Interviewer: The target is an IrrE N-terminal-like domain-containing protein from Gammaproteobacteria, and the binder has 69 residues.

Target: MKHRKLGNKVTPLSRDKIKMQANRLRNVLGIAKPEVDVCRLLDIFMEYEIASYEVVEDDELGEEEAVTYPDEGRIVIKQSIYDGAAAGDGHCRFTIAHEFGHLFLHKNQIHHSYARNRREHKVFEDSEWQADEFASAFLIDDTLINASDDIQSVAEKFGVSRTAAGMKLKKIR

Starting binder: KKELLKKYVAENDYDQIISLIDDDDDDDDEIASLIDENIDDRSILRHLFIYYLSKGNIELAKFLLRKLK

A model of the two together, with the target as the first chain:
Amino acid sequence: MKHRKLGNKVTPLSRDKIKMQANRLRNVLGIAKPEVDVCRLLDIFMEYEIASYEVVEDDELGEEEAVTYPDEGRIVIKQSIYDGAAAGDGHCRFTIAHEFGHLFLHKNQIHHSYARNRREHKVFEDSEWQADEFASAFLIDDTLINASDDIQSVAEKFGVSRTAAGMKLKKIR
Amino acid sequence: KKELLKKYVAENDYDQIISLIDDDDDDDDEIASLIDENIDDRSILRHLFIYYLSKGNIELAKFLLRKLK
Repeated sequence: MKHRKLGNKVTPLSRDKIKMQANRLRNVLGIAKPEVDVCRLLDIFMEYEIASYEVVEDDELGEEEAVTYPDEGRIVIKQSIYDGAAAGDGHCRFTIAHEFGHLFLHKNQIHHSYARNRREHKVFEDSEWQADEFASAFLIDDTLINASDDIQSVAEKFGVSRTAAGMKLKKIR
Repeated sequence: KKELLKKYVAENDYDQIISLIDDDDDDDDEIASLIDENIDDRSILRHLFIYYLSKGNIELAKFLLRKLK
């Protein structure tokens, strides 16, 4: 069970719309294999100038594992997170995919972020919830989940944590 | 239409650019031609890529990705 920190208020998106966007991105990028190589995608995004990224010493980001500036098209990632993702760690890979969610879903949201009163907002309006939903849908193509799959086989097939696999299976079953 | 598009491209006015080029009656090839002929700015191309991706137009999104290369 993951506790999601409160994000910014953004344009609302349903889980289904976020899944459609993740599937569209995977299709456009030609990703056919179950395990998504998020580190290679960082390089592809930089090559096509979709987004730049930089890897920084862990203490440069404090409590944040990574940060995205969607309107700048810029992602900053802790060294430990990047190295973990390159080594196949499910949490680190999820953290990077979460930043892709900010990149693709949260451009032009400045009007919402100016709300200094920190208005209460719904889950479908929360940027961190949306980024988590994007990461889950992007890393776990549920069209590749068979009826016989369980938490362990989903985690292995898609290279995600057992927690992420369990949460995904709970949503579709 | 071309003069107005030149103005909005120079201003990076994404909403007005989309209003001019994204005609519901045009097919993807016609829209792609208009982009090819009038838009080289990479920040505009990136914005259009994200726009057509969000609209579900996979063919234009792929075209824009190739143009960004």

Where is the site?

Designer: It spans the target's helical R24, L25, V28 and Y48, loop residues E49, I50 and K107, and nearby F104. The binder's fourth and fifth helices face it. Every structure and outcome here is computed, not measured.

Interviewer: Binder R42 forms a salt bridge with target E49, I58 lies against target R24 and V28, and L68 grazes target Y48 and I50. Would you expect R42→K, I58→M and L68→M to loosen the hold?

Designer: No, the predicted hold tightens, making this the best design so far. K42 still touches E49 without the bridge, and M68 remains peripheral. Flexible M58 also reaches target N27, which may help, though the mutations share the credit.

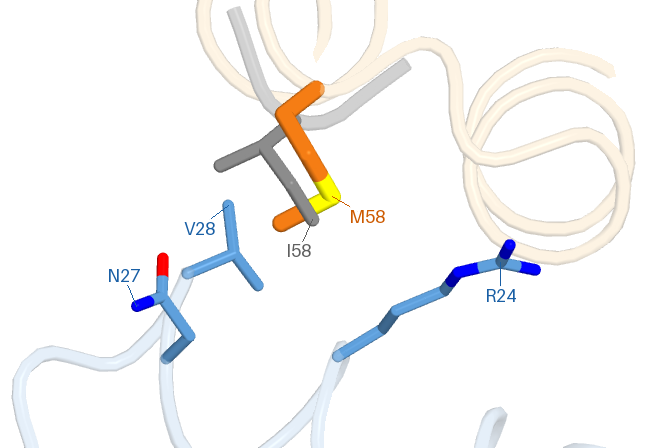
I58→M near target R24, N27 and V28, with the old side chain gray, the new one orange and target residues blue. In every panel, a dashed line is a polar contact in that particular model; only those that persist from model to model count as bonds in the text.

Interviewer: Binder H47 touches target K107 and G56 skims target R24. L53 meets target R24, L25 and V28, its backbone hydrogen-bonding to R24. Summarise the effect of H47→S, L53→P and G56→A.

Designer: Sharply reduced predicted binding, with no reliable pose. Proline may disrupt the fourth helix.

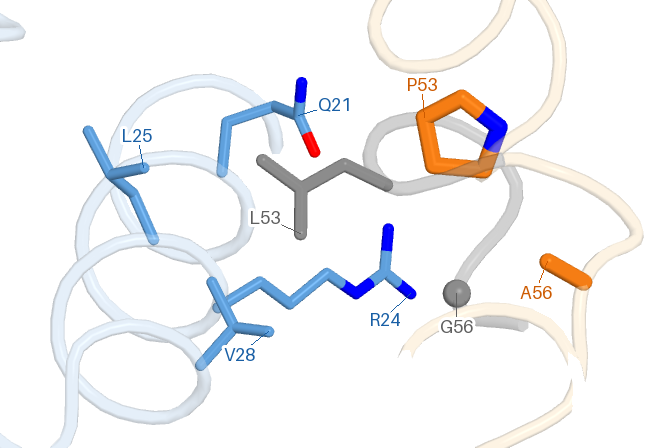
L53→P and G56→A near target R24, L25 and V28.

Interviewer: Binder Y14 brushes target K107, while F49 and L53 share target V28. True or false: Y14→E, F49→Y and L53→F bind less well than the best design so far.

Designer: True, far less well in the prediction, which settles on no placement. The larger side chains may crowd this hydrophobic patch.

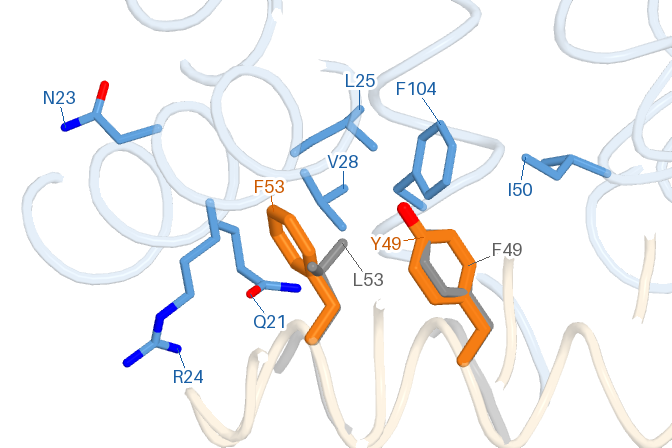
L53→F and F49→Y near target L25, V28 and F104.

Interviewer: Binder D15 grazes target N108, R46 touches target I50 near the like-charged K107, and L65 covers target Y48 and I50. Are D15→S, R46→Q and L65→R an improvement?

Designer: No, a large predicted step backward, with docking uncertain. A charge among nonpolar neighbours at 65 could outweigh any relief of repulsion at 46.

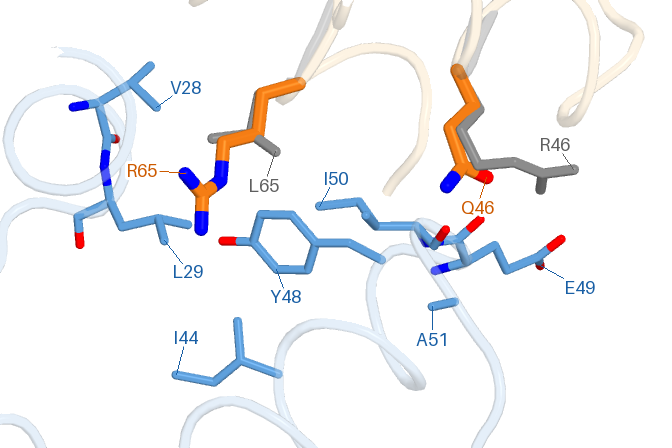
R46→Q and L65→R near target Y48, E49 and I50.

Interviewer: If we make R46→Y, H47→E and L65→Y, changing the binder residues facing target I50, K107 and Y48, do we lose affinity?

Designer: Yes, predicted affinity falls steeply. Glutamate might seem suited to K107, but no dependable pose shows which mutation hurts.

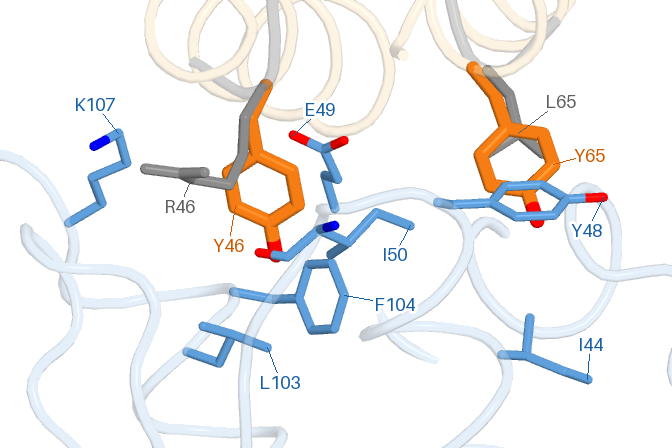
R46→Y and L65→Y near target Y48, I50 and K107.

Interviewer: Binder K55 skims target R24, M68 grazes target Y48 and I50, and K69 rests on Y48. Verdict on K55→Y, M68→V and K69→R?

Designer: Strongly detrimental, as modelled, with no convincing placement. Valine suits helices poorly, but these modest contacts don't explain the drop.

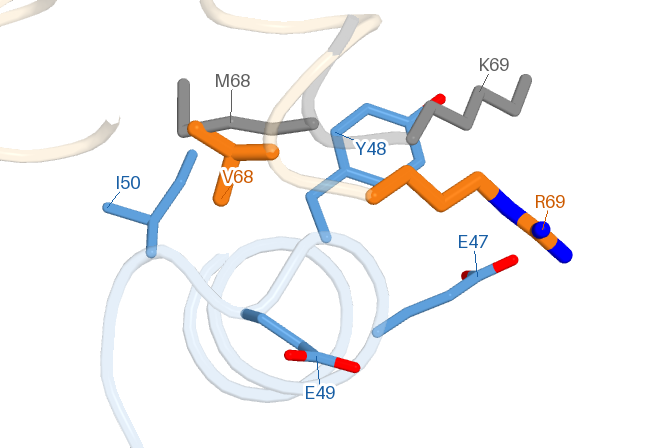
K69→R and M68→V near target Y48 and I50.

Interviewer: Binder Y14 brushes target K107, K42 touches target E49, and the binder's own I50 meets target F104. Should Y14→I, K42→R and I50→M loosen the hold?

Designer: No, the predicted hold is about the same, so we keep the previous design. I14 makes no lasting contact, R42 restores the salt bridge, M50 adds target K107, and binder L53 reaches F104. Extra contacts need not bring a gain.

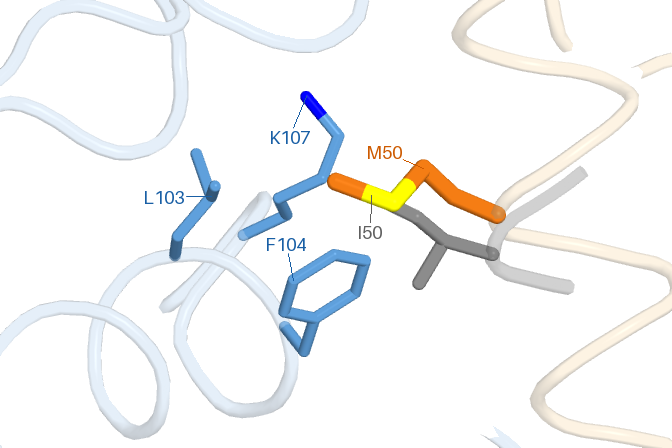
I50→M near target L103, F104 and K107.

Interviewer: Binder Y14 and R46 sit near target K107, with R46 on target I50 and K42 on target E49. Summarise Y14→Q, K42→L and R46→T.

Designer: Reduced predicted binding. Q14 drifts out of contact, L42 still touches E49, and T46 keeps target I50 while hydrogen-bonding to E49's backbone. Binder I50 replaces H47 against K107. Removing positive charge near acidic E49 may be the cost.

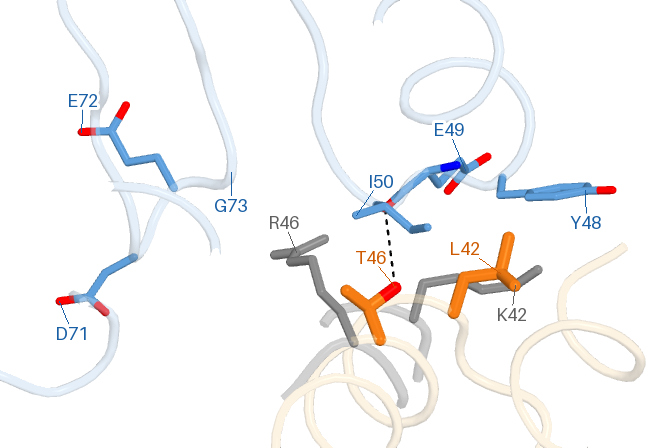
R46→T and K42→L near target E49 and I50.

Interviewer: Binder L53 lies on target L25 and V28, A61 grazes V28, and L65 meets target Y48. True or false: L53→Q, A61→S and L65→A weaken binding.

Designer: True, predicted binding is far weaker, and the pose is unresolved. Polar or smaller replacements probably sacrifice hydrophobic packing.

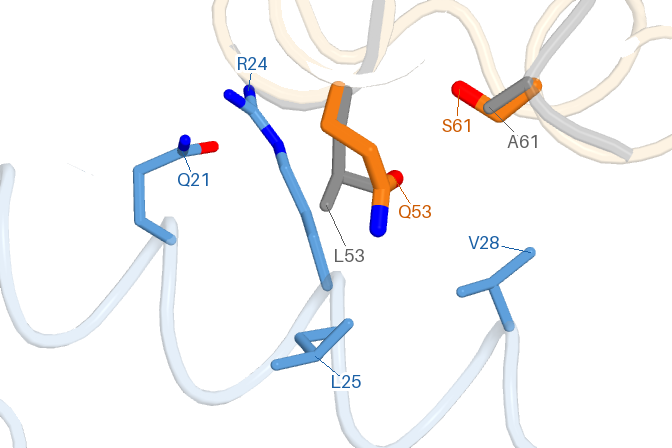
L53→Q and A61→S near target R24, L25 and V28.

Interviewer: Binder L53 and M58 both touch target R24 and V28, while M68 skims target Y48. Do L53→M, M58→R and M68→A improve matters?

Designer: No, they are a major predicted setback, without a trustworthy pose. Arginine at 58 might repel R24.

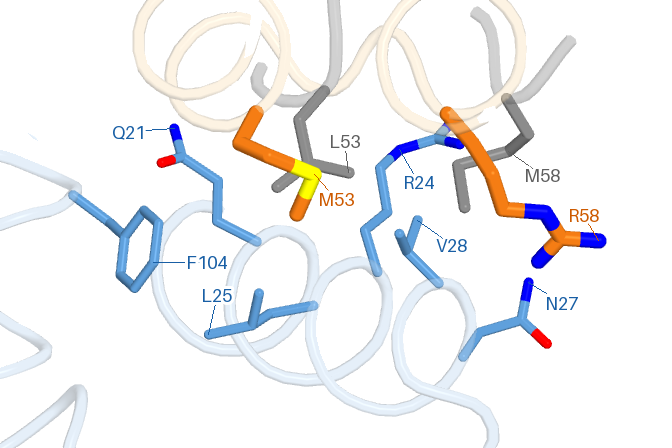
L53→M and M58→R near target R24, N27 and V28.

Interviewer: Binder L53, M58 and K62 all contact target V28. With L53→F, M58→S and K62→R, do we lose affinity?

Designer: Yes, predicted affinity plunges and no clear pose emerges. Reshaping so much of V28's surroundings may spoil the fit.

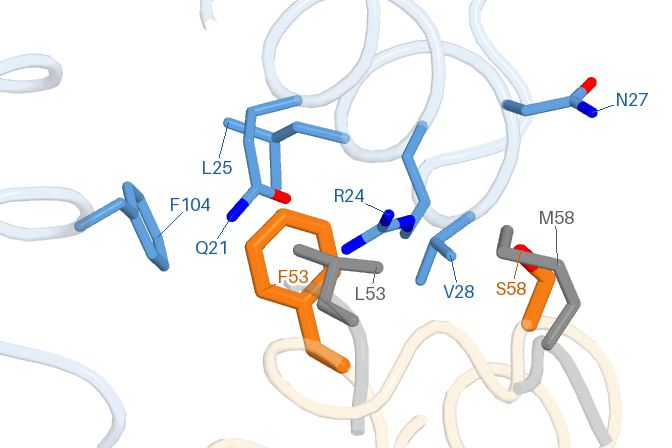
L53→F and M58→S near target R24, L25 and V28.

Interviewer: Binder A32 has no lasting target contact, S54's backbone hydrogen-bonds to target R24, and A61 grazes target V28. Verdict on A32→K, S54→A and A61→T?

Designer: Beneficial in the prediction, and now the best design so far. K32 stays clear of the target, A54 keeps the backbone bond, and T61 sits against V28, although binder L53 loses V28 and M58 loses target N27. Threonine may fill a gap, and alanine may steady the helix.

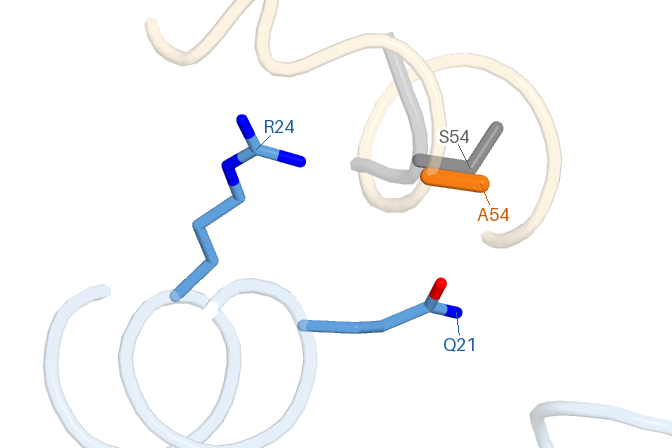
S54→A near target Q21 and R24.

Interviewer: Binder L65 now touches target V28 and Y48, while Q16 and R66 have no regular partners on the target. Would Q16→K, L65→Y and R66→E loosen the hold?

Designer: No, the predicted hold tightens, so this becomes the best design so far. Y65 spans target V28, L29, Y48 and I50, and binder K62 gains a hydrogen bond to target N27. K16 and E66 stay off the interface. The ring plausibly covers more hydrophobic surface, so tyrosine's earlier loss may reflect its companion mutations or the different background.

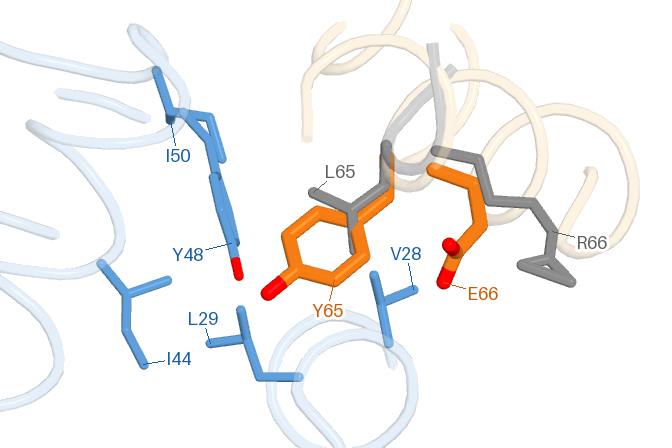
L65→Y and R66→E, with target V28, L29, Y48 and I50.

Interviewer: Binder K42 touches target E49, A54 bonds to target R24, and M68 now rests on target I50. Summarise K42→Y, A54→Y and M68→I.

Designer: Greatly reduced predicted binding, with placement uncertain. Tyrosine may be too bulky where the backbone approaches R24.

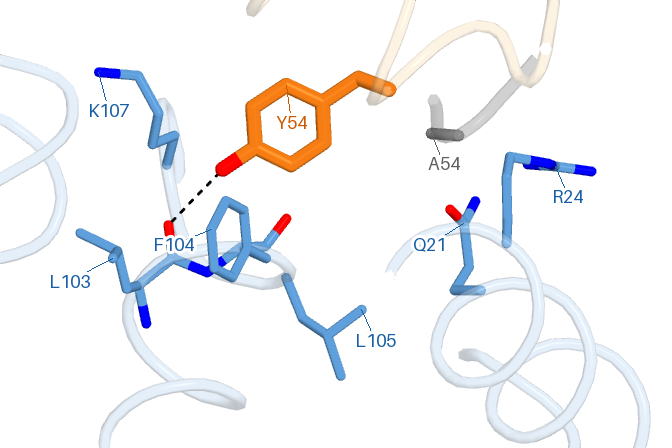
A54→Y near target Q21, R24 and F104.

Interviewer: Binder L53 now meets target R24, L25 and F104, A54 bonds to R24, and M68 touches target I50. True or false: L53→R, A54→M and M68→Q bind less well.

Designer: True, much less well as modelled, with no credible docking. Arginine would put charge in a hydrophobic patch beside positive R24.

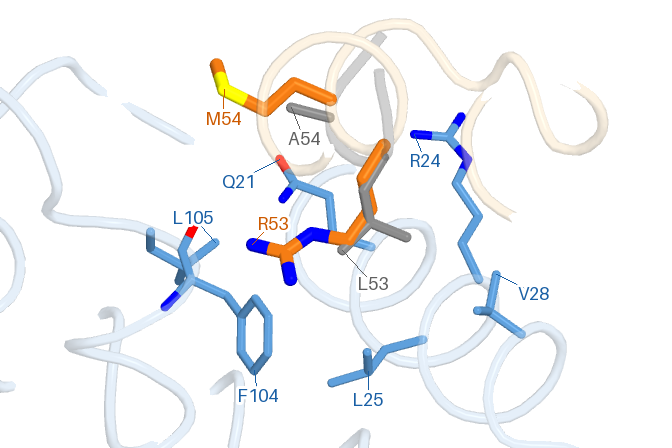
L53→R and A54→M near target R24, L25 and F104.

Interviewer: Binder K42 touches target E49, F49 contacts target V28 and F104, and K69 rests on target Y48. Are K42→N, F49→Q and K69→R an improvement?

Designer: No, a large predicted decline, leaving no firm pose. Glutamine probably cannot replace the ring's nonpolar packing.

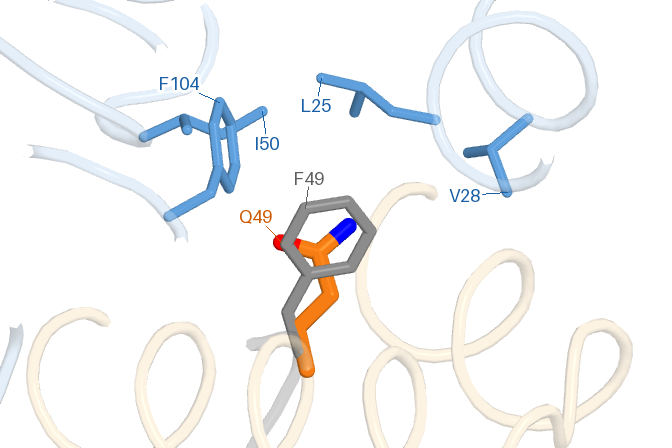
F49→Q near target L25, V28 and F104.

Interviewer: Which design is best overall?

Designer: The one carrying Q16→K, A32→K, R42→K, S54→A, I58→M, A61→T, L65→Y, R66→E and L68→M. It is predicted to bind far better than the start, with a confidently modelled interface.

Final binder: KKELLKKYVAENDYDKIISLIDDDDDDDDEIKSLIDENIDDKSILRHLFIYYLAKGNMELTKFLYEKMK

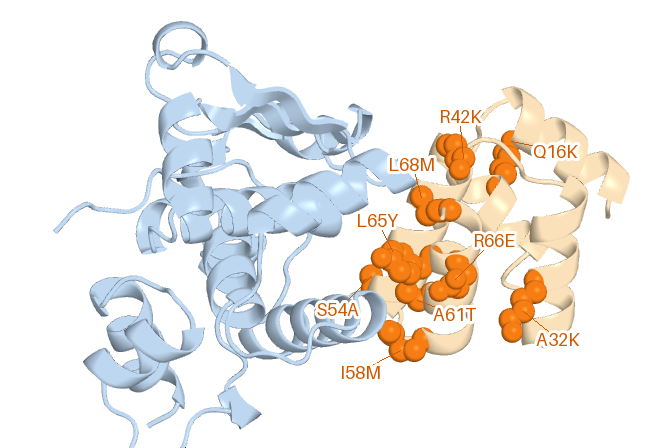
The final complex, with the target pale blue, the binder pale orange and side chains changed from the start as orange spheres.

Interviewer: What does this target want from a binder?

Designer: The predictions favor a hydrophobic centre: binder F49, I50 and L53 against target F104, with L53 also on L25. They favor M58 on target R24, T61 on target V28, and a broad Y65 reaching from V28 to Y48. Around that go a small residue at binder 54, lysine or arginine at 42 facing target E49, K62 by target N27, and M68 on target I50.

They disfavor charged or polar replacements in the centre and bulk at 54. Every variant replacing binder R46, F49, L53, M68 or K69 fares worse, though mutations always come in groups, so individual blame remains an inference.